# Shaping a nanobody against holo-[acyl-carrier-protein] synthase

The target is bacterial holo-[acyl-carrier-protein] synthase: MILGIGTDMTEIDRIRDSIARFGDRFLHRIFTPGEIAYCLRKRASEESFAARFAAKEAAAKALGTGISRGISWQEIEVRRQPGERPTIHFTGRAAERAVAMGIAAAHLSLTHTRGMALATVIVEGPGC

The starting nanobody, numbered sequentially along its chain: QLQLVESGGGLVQPGGSLRLSCEASGFLVSDVGIYWYRQAPGKQRELVAFINEGGNIWYADSVKGRFTISRDNAKNTVYLQMNSLRPEDTAIYYCAKILITPAGLGQYWGKGTPVTVSS

Folding the sequences together gives this model.
Amino acid sequence: MILGIGTDMTEIDRIRDSIARFGDRFLHRIFTPGEIAYCLRKRASEESFAARFAAKEAAAKALGTGISRGISWQEIEVRRQPGERPTIHFTGRAAERAVAMGIAAAHLSLTHTRGMALATVIVEGPGC
Amino acid sequence: QLQLVESGGGLVQPGGSLRLSCEASGFLVSDVGIYWYRQAPGKQRELVAFINEGGNIWYADSVKGRFTISRDNAKNTVYLQMNSLRPEDTAIYYCAKILITPAGLGQYWGKGTPVTVSS
Repeated sequence: MILGIGTDMTEIDRIRDSIARFGDRFLHRIFTPGEIAYCLRKRASEESFAARFAAKEAAAKALGTGISRGISWQEIEVRRQPGERPTIHFTGRAAERAVAMGIAAAHLSLTHTRGMALATVIVEGPGC
Repeated sequence: QLQLVESGGGLVQPGGSLRLSCEASGFLVSDVGIYWYRQAPGKQRELVAFINEGGNIWYADSVKGRFTISRDNAKNTVYLQMNSLRPEDTAIYYCAKILITPAGLGQYWGKGTPVTVSS
């Protein structure tokens, strides 16, 4: 049973502009250290950051809360193993919300095209 | 001008301890995030510990409870105290910071300090 869905798009230039304005403090407020380490290994690191920004927003929408209402950026983490699909992990208040909703699985899809990153998150309960 | 110099690595038996130092030049460690990575032979570099400009700390699960990161602003140095060392901790340890340029994002790396844990 689908319990929530969220979609978000992020301009890659928004990430570049935020870094130029605020330095690495912007990255430290939004992304986990693991996400930062992953993205910096990539040739187009700003695309990877934008995708994760969109993924965190999409996940917060799927929880029905948004980031600005009790769910912090650091509580939603995108993880990816080499050769694997990206995954969403909740901690803290985001995890408490997921438990309260009865979420058994979360699914993430990411794509980029020319200047934009798109993320879709579906959260589902047990069974069919 | 901008430098990160790691030191304190060496050979140690399993269960032993080492303290790594990352001394910075050309910037203040209190103004940036400092990352400790390690790279074992044939493996990708992995992040093991992080301290941000505000003093917030993160550890990889593989080292939680065994490693402690700290910062001494007067010496412009970040430390990694490594306790209860295991053979799988054998690696070259690097400190790094984010490098922001008009060309893009990267990381500035130290030279690395080798750590060998063997019986």

However believable they look, all structures and binding effects here are computed, not measured.

## The binding loops around the target's His28 and Leu40

The first round changes the binder's Ile98 to Tyr in the CDR3 loop, where the isoleucine rests against target Leu40. The design ranks far lower, and no reliable bound arrangement emerges. A long, rigid tyrosine may not fit the space that isoleucine occupies.

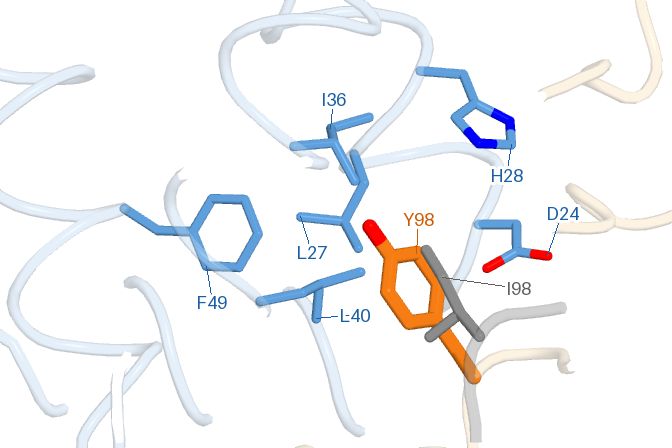
Ile98 to Tyr, with the old side chain gray, the new one orange, and target residues including Ile36 and Leu40 blue. The close-ups each come from a single predicted structure, whose polar contacts are dashed; only those that persist from model to model count as bonds in the text.

Next come two CDR2 changes, Phe50 to Thr and Asn52 to Arg. Both original residues touch target His28, and Phe50 also meets target Pro33. The pair is predicted to be strongly deleterious, leaving no convincing complex. Removing a broad ring or adding a long, charged side chain could each be responsible.

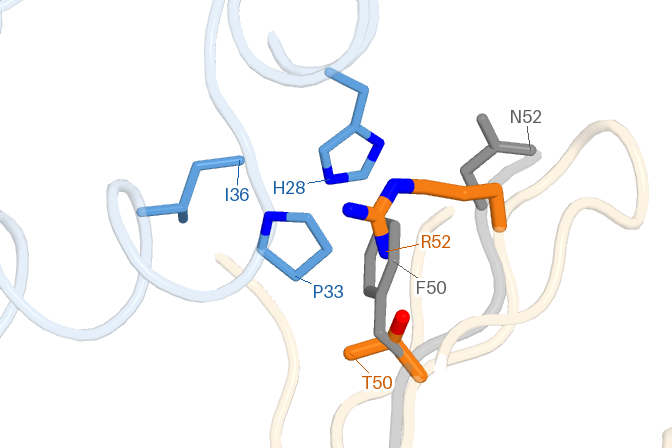
Phe50 to Thr and Asn52 to Arg, near target His28 and Pro33.

Tyr35 to Phe in CDR1 is paired with Ile100 to Leu in CDR3. The tyrosine hydrogen-bonds to target His28 and touches Ile36, while the isoleucine covers target Ile19, Gly23 and Asp24. The modelled interaction gets much weaker. The nanobody relocates, putting Phe35 against target Gly102 and Pro126, and Leu100 against target Ala95. Tyrosine's hydroxyl may anchor the original placement, although its loss is not tested alone.

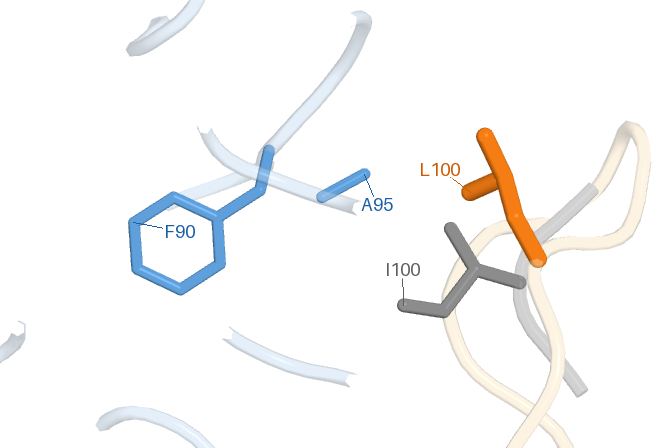
Ile100 to Leu near target Phe90 and Ala95, with the old binder overlaid on the new placement.

Another round combines Gly33 to Lys in CDR1 with Leu105 to Val in CDR3. The glycine only grazes target Asp24 and His28, whereas the leucine sits among target Ile19, Leu40 and Phe49. This variant ranks far lower and cannot be placed reliably. Lysine may crowd the interface, or valine may fall short of the hydrophobic patch.

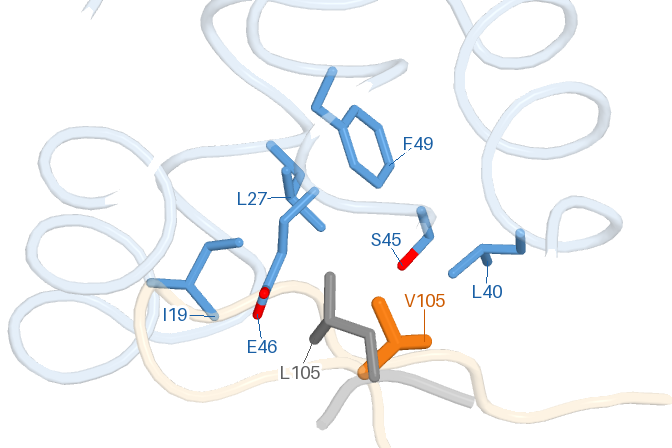
Leu105 to Val, overlaid on the earlier complex beside target Ile19, Leu40 and Phe49.

Gly33 to His alone alters that same glancing contact with target Asp24 and His28. It is predicted to be very harmful, with no clear binding mode. The backbone probably passes too close to the target to accommodate a ring.

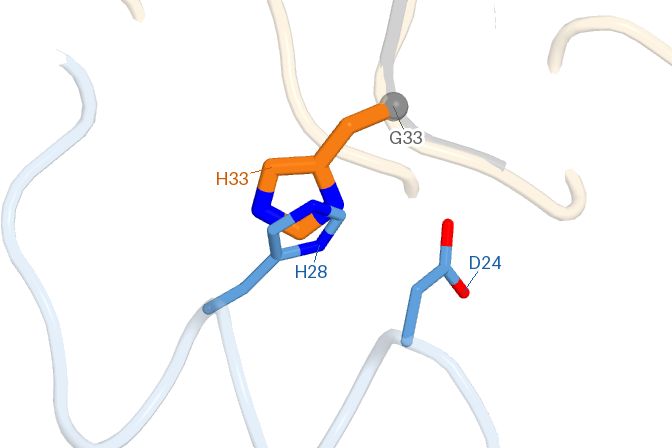
Gly33 to His, overlaid on the earlier complex beside target Asp24 and His28.

## CDR2 and the patch around the target's Phe49

Still working from the starting design, a round changes Asn56 to Arg and Leu105 to Ile. Asn56, in CDR2, has no consistent partner, while Leu105 contacts target Ile19, Leu40 and Phe49. The design ranks higher and becomes the running best. Arg56 reaches target Gln74 and Ile105 keeps the leucine's partners, though binder Ile98 leaves target Leu40. Arginine's reach, isoleucine's branching or both could account for the gain.

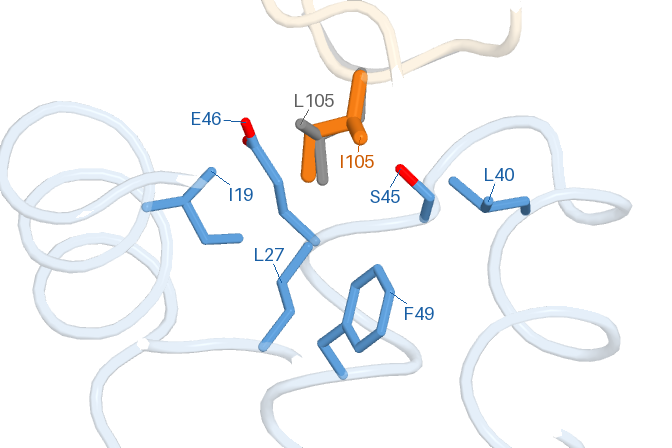
Leu105 to Ile among target Ile19, Leu40 and Phe49.

Asn52 to Ser and Trp58 to Ile then replace CDR2 residues that touch target His28 and Pro33, respectively. The modelled interaction gets far weaker, and the nanobody has no dependable placement. Both side chains shrink, which may leave this surface poorly covered.

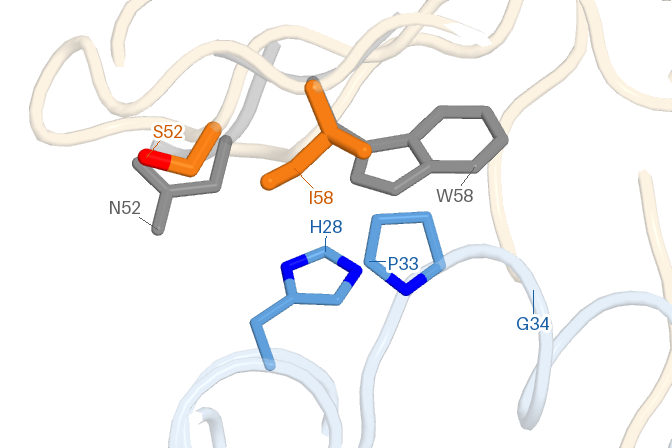
Asn52 to Ser and Trp58 to Ile, near target His28, Pro33 and Gly34.

Trp58 to Tyr exchanges the ring lying against target Pro33 for another aromatic. This change is predicted to be harmful. Tyr58 still meets the proline, but CDR3 adjusts: Ile98 gains target Asp24, the Ile105 backbone hydrogen-bonds to target Ser45, and Ile100 loses target Gly23. Prolines stack well on aromatic rings, and tryptophan's wider face may suit this one better.

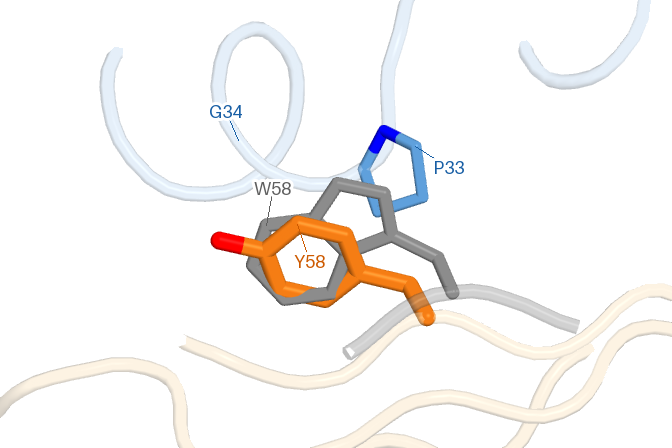
Trp58 to Tyr beside target Pro33 and Gly34.

Also in CDR2, Glu53 to Tyr replaces an acid that lies against target Arg25 and hydrogen-bonds to His28. The variant ranks lower. Tyr53 keeps the arginine contact without the hydrogen bond. Binder Val32 gains target Asp24, binder Tyr35 shifts its packing from target Ile36 to His28 and Pro33, and binder Asn52 loses His28. These mixed trades offer no clear explanation.

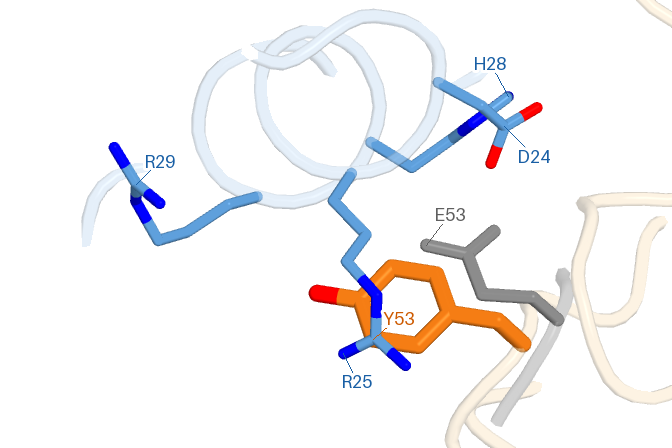
Glu53 to Tyr near target Asp24, Arg25 and His28.

Phe50 to Leu comes with Ile105 to Gln. The phenylalanine spans target His28 and Pro33, and the isoleucine nestles among target Ile19, Leu40 and Phe49. Together the changes are predicted to be highly deleterious, yielding no trustworthy complex. Burying a polar amide among hydrophobic residues is probably costly, and losing the ring may be too.

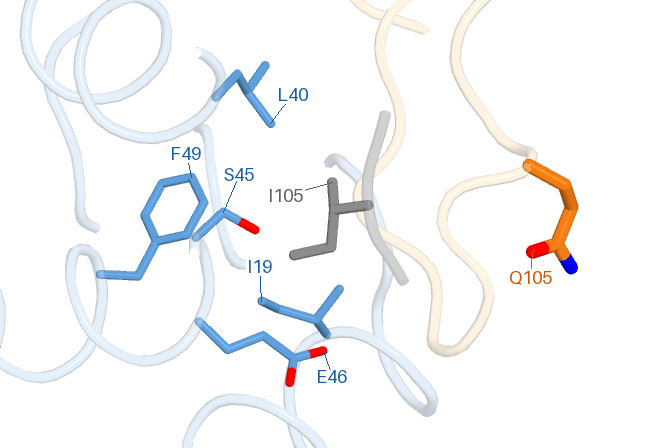
Ile105 to Gln, overlaid on the earlier complex beside target Ile19, Leu40 and Phe49.

Trp58 to Ser alters the contact with target Pro33, while Ile105 to Leu restores the starting residue at the target's Phe49 patch. The result ranks far lower, with no well-defined docking. Because leucine fitted the patch before, suspicion falls mainly on the small serine, though the two are not separated here.

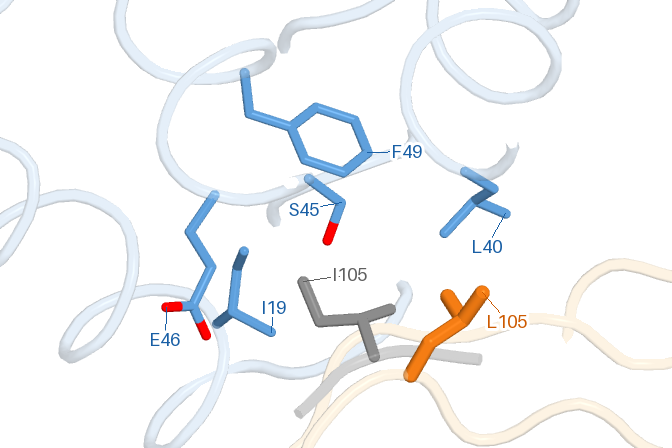
Ile105 to Leu, overlaid on the earlier complex beside target Ile19, Leu40 and Phe49.

## The target helix from Pro33 to Leu40

Gln107 to Trp changes a CDR3 residue that touches target Leu40. The modelled interaction gets stronger, and the tryptophan joins the running best. It covers both Ile36 and Leu40 of the target, while the binder's framework Tyr37 loses target Ala37. The large ring probably helps by bridging hydrophobic side chains one helical turn apart.

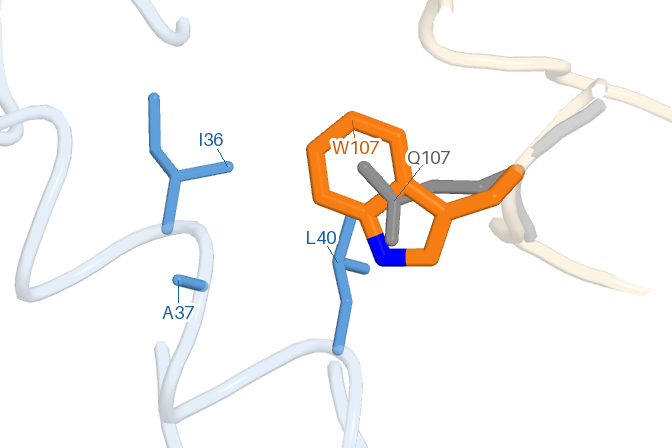
Gln107 to Trp beside target Ile36, Ala37 and Leu40.

Back in CDR2, Glu53 to Pro accompanies Trp58 to Asp. The glutamate engages target Arg25 and His28, and the tryptophan lies on target Pro33. This design ranks lower. Pro53 has no lasting partner, while Asp58 still touches Pro33. Binder Val32 gains target Asp24, and binder Tyr35 settles against target His28 and Pro33. Those additions apparently fail to offset the smaller CDR2 surface.

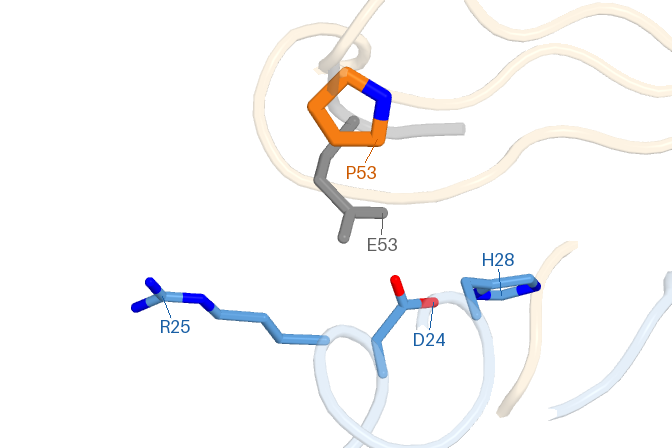
Glu53 to Pro near target Asp24, Arg25 and His28.

In CDR1, Val32 to Ala is tried with Tyr35 to Pro. The valine just brushes target Asp24 and His28; the tyrosine hydrogen-bonds to His28 and leans on target Ile36. The pair is predicted to be severely harmful, and no credible complex forms. Proline removes the ring and hydroxyl and may distort the backbone, although the alanine could contribute.

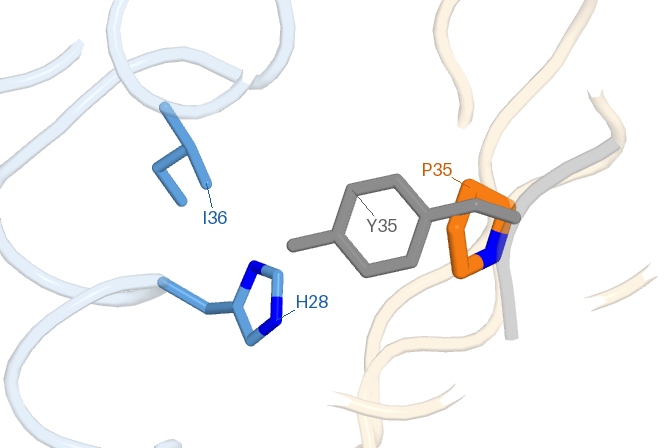
Tyr35 to Pro beside target His28 and Ile36.

Tyr35 to Gln revisits that partner of target His28 and Ile36, this time alongside Ile105 to Trp. In the running best, Ile105 touches target Ile19, Leu40, Glu46 and Phe49. The modelled interaction gets much weaker, with no settled orientation. Glutamine may be a poor substitute for the ring, and tryptophan may overfill the patch.

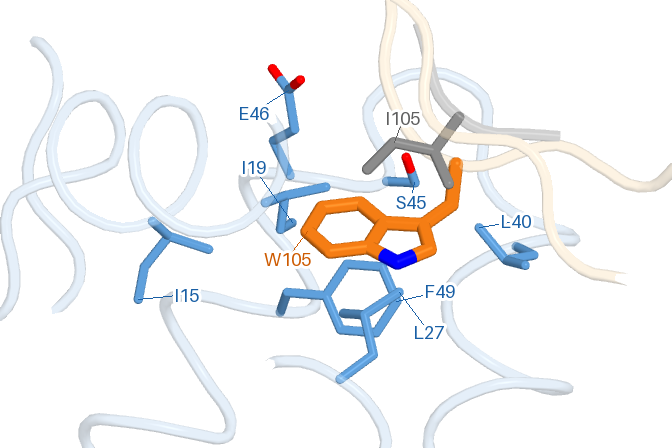
Ile105 to Trp, overlaid on the earlier complex beside target Ile19, Leu40, Glu46 and Phe49.

## The polar edge at the target's Arg25, His28 and Gln74

Glu53 to His and Gly54 to Asp change adjacent CDR2 residues. The glutamate touches target Arg25 and hydrogen-bonds to His28, while the glycine has no regular contact. The pair is predicted to be beneficial and enters the running best. His53 lies against Arg25 without the hydrogen bond, and Asp54 finds no stable partner.

Binder Val32 again gains target Asp24, and binder Tyr35 packs against target His28 and Pro33. Those contacts also appear in lower-ranked variants, so they cannot explain the gain alone. Perhaps histidine stacks with the arginine while aspartate keeps a negative charge nearby.

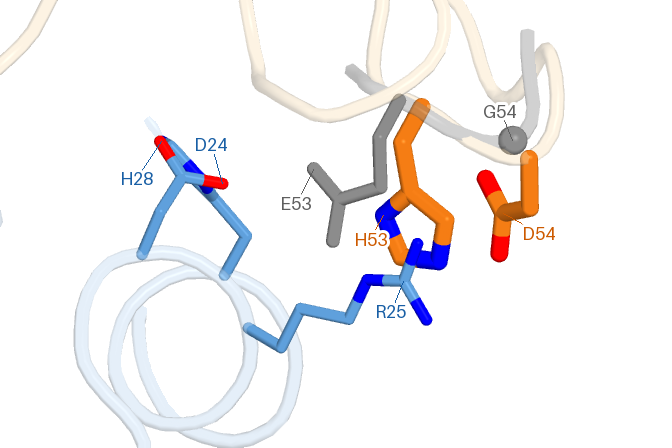
Glu53 to His and Gly54 to Asp, near target Asp24, Arg25 and His28.

Gly33 to Ala is combined with Arg56 to Asp. The glycine's backbone now hydrogen-bonds to target Asp24, and the arginine hydrogen-bonds to target Gln74 and the His28 backbone. The variant ranks far lower. Ala33 keeps its backbone bond and touches His28, but Asp56 merely skims target Pro33. Among other shifts, the binder's Tyr35 and Leu47 lose Pro33. A short acid cannot donate arginine's hydrogen bonds, a likely cost, and alanine may add crowding.

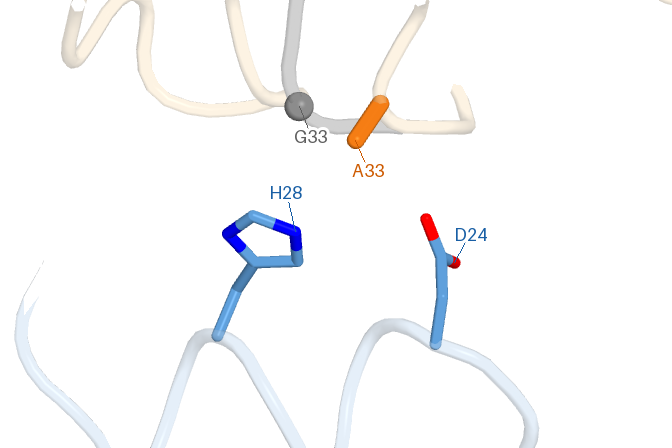
Gly33 to Ala beside target Asp24 and His28.

Arg56 to Leu changes only the residue linking target Gln74 and the His28 backbone. The modelled interaction gets weaker. Leu56 makes no persistent contact, and nearby contacts reshuffle, including a new hydrogen bond from binder Asn52 to target His28. This suggests that the position needs arginine's reach and hydrogen-bond donors.

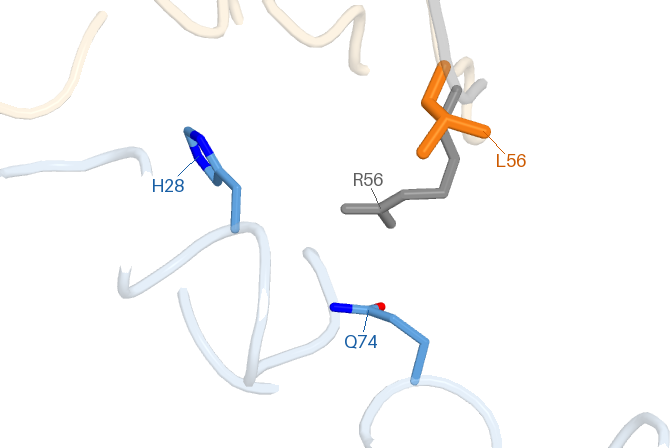
Arg56 to Leu near target His28 and Gln74.

## The whole interface

The overall best design ranks far higher than the start. It carries Glu53 to His, Gly54 to Asp, Asn56 to Arg, Leu105 to Ile and Gln107 to Trp.

Its sequence: QLQLVESGGGLVQPGGSLRLSCEASGFLVSDVGIYWYRQAPGKQRELVAFINHDGRIWYADSVKGRFTISRDNAKNTVYLQMNSLRPEDTAIYYCAKILITPAGIGWYWGKGTPVTVSS

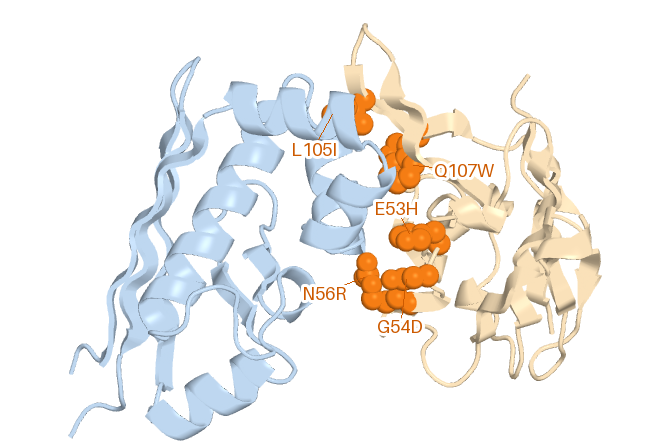
The final complex, with the target pale blue, the binder pale orange and the side chains that differ from the start as orange spheres.

The predictions favor a hydrophobic CDR3 with carefully matched shapes. Ile105 fits among target Ile19, Leu40 and Phe49, Ile100 covers target Ile19 and Gly23, and Ile98 meets target Leu27, His28 and Ile36. A broad aromatic at binder position 107 spans target Ile36 and Leu40, the only gain traced to a single change.

Around target His28 and Pro33, they favor keeping the binder's aromatic Tyr35, Phe50 and Trp58, along with Gly33, whose backbone bonds to target Asp24. The polar edge suits a long hydrogen-bond donor at binder position 56, and the binder's His53 and Asp54 as a pair near target Arg25.

They disfavor bulk at binder position 33, tyrosine at 53 or 98, a smaller ring at 58 and leucine at 56. Designs that replace Tyr35 or Phe50, or put a smaller, polar or much larger residue at 105, also rank far lower, though that evidence comes entirely from paired changes.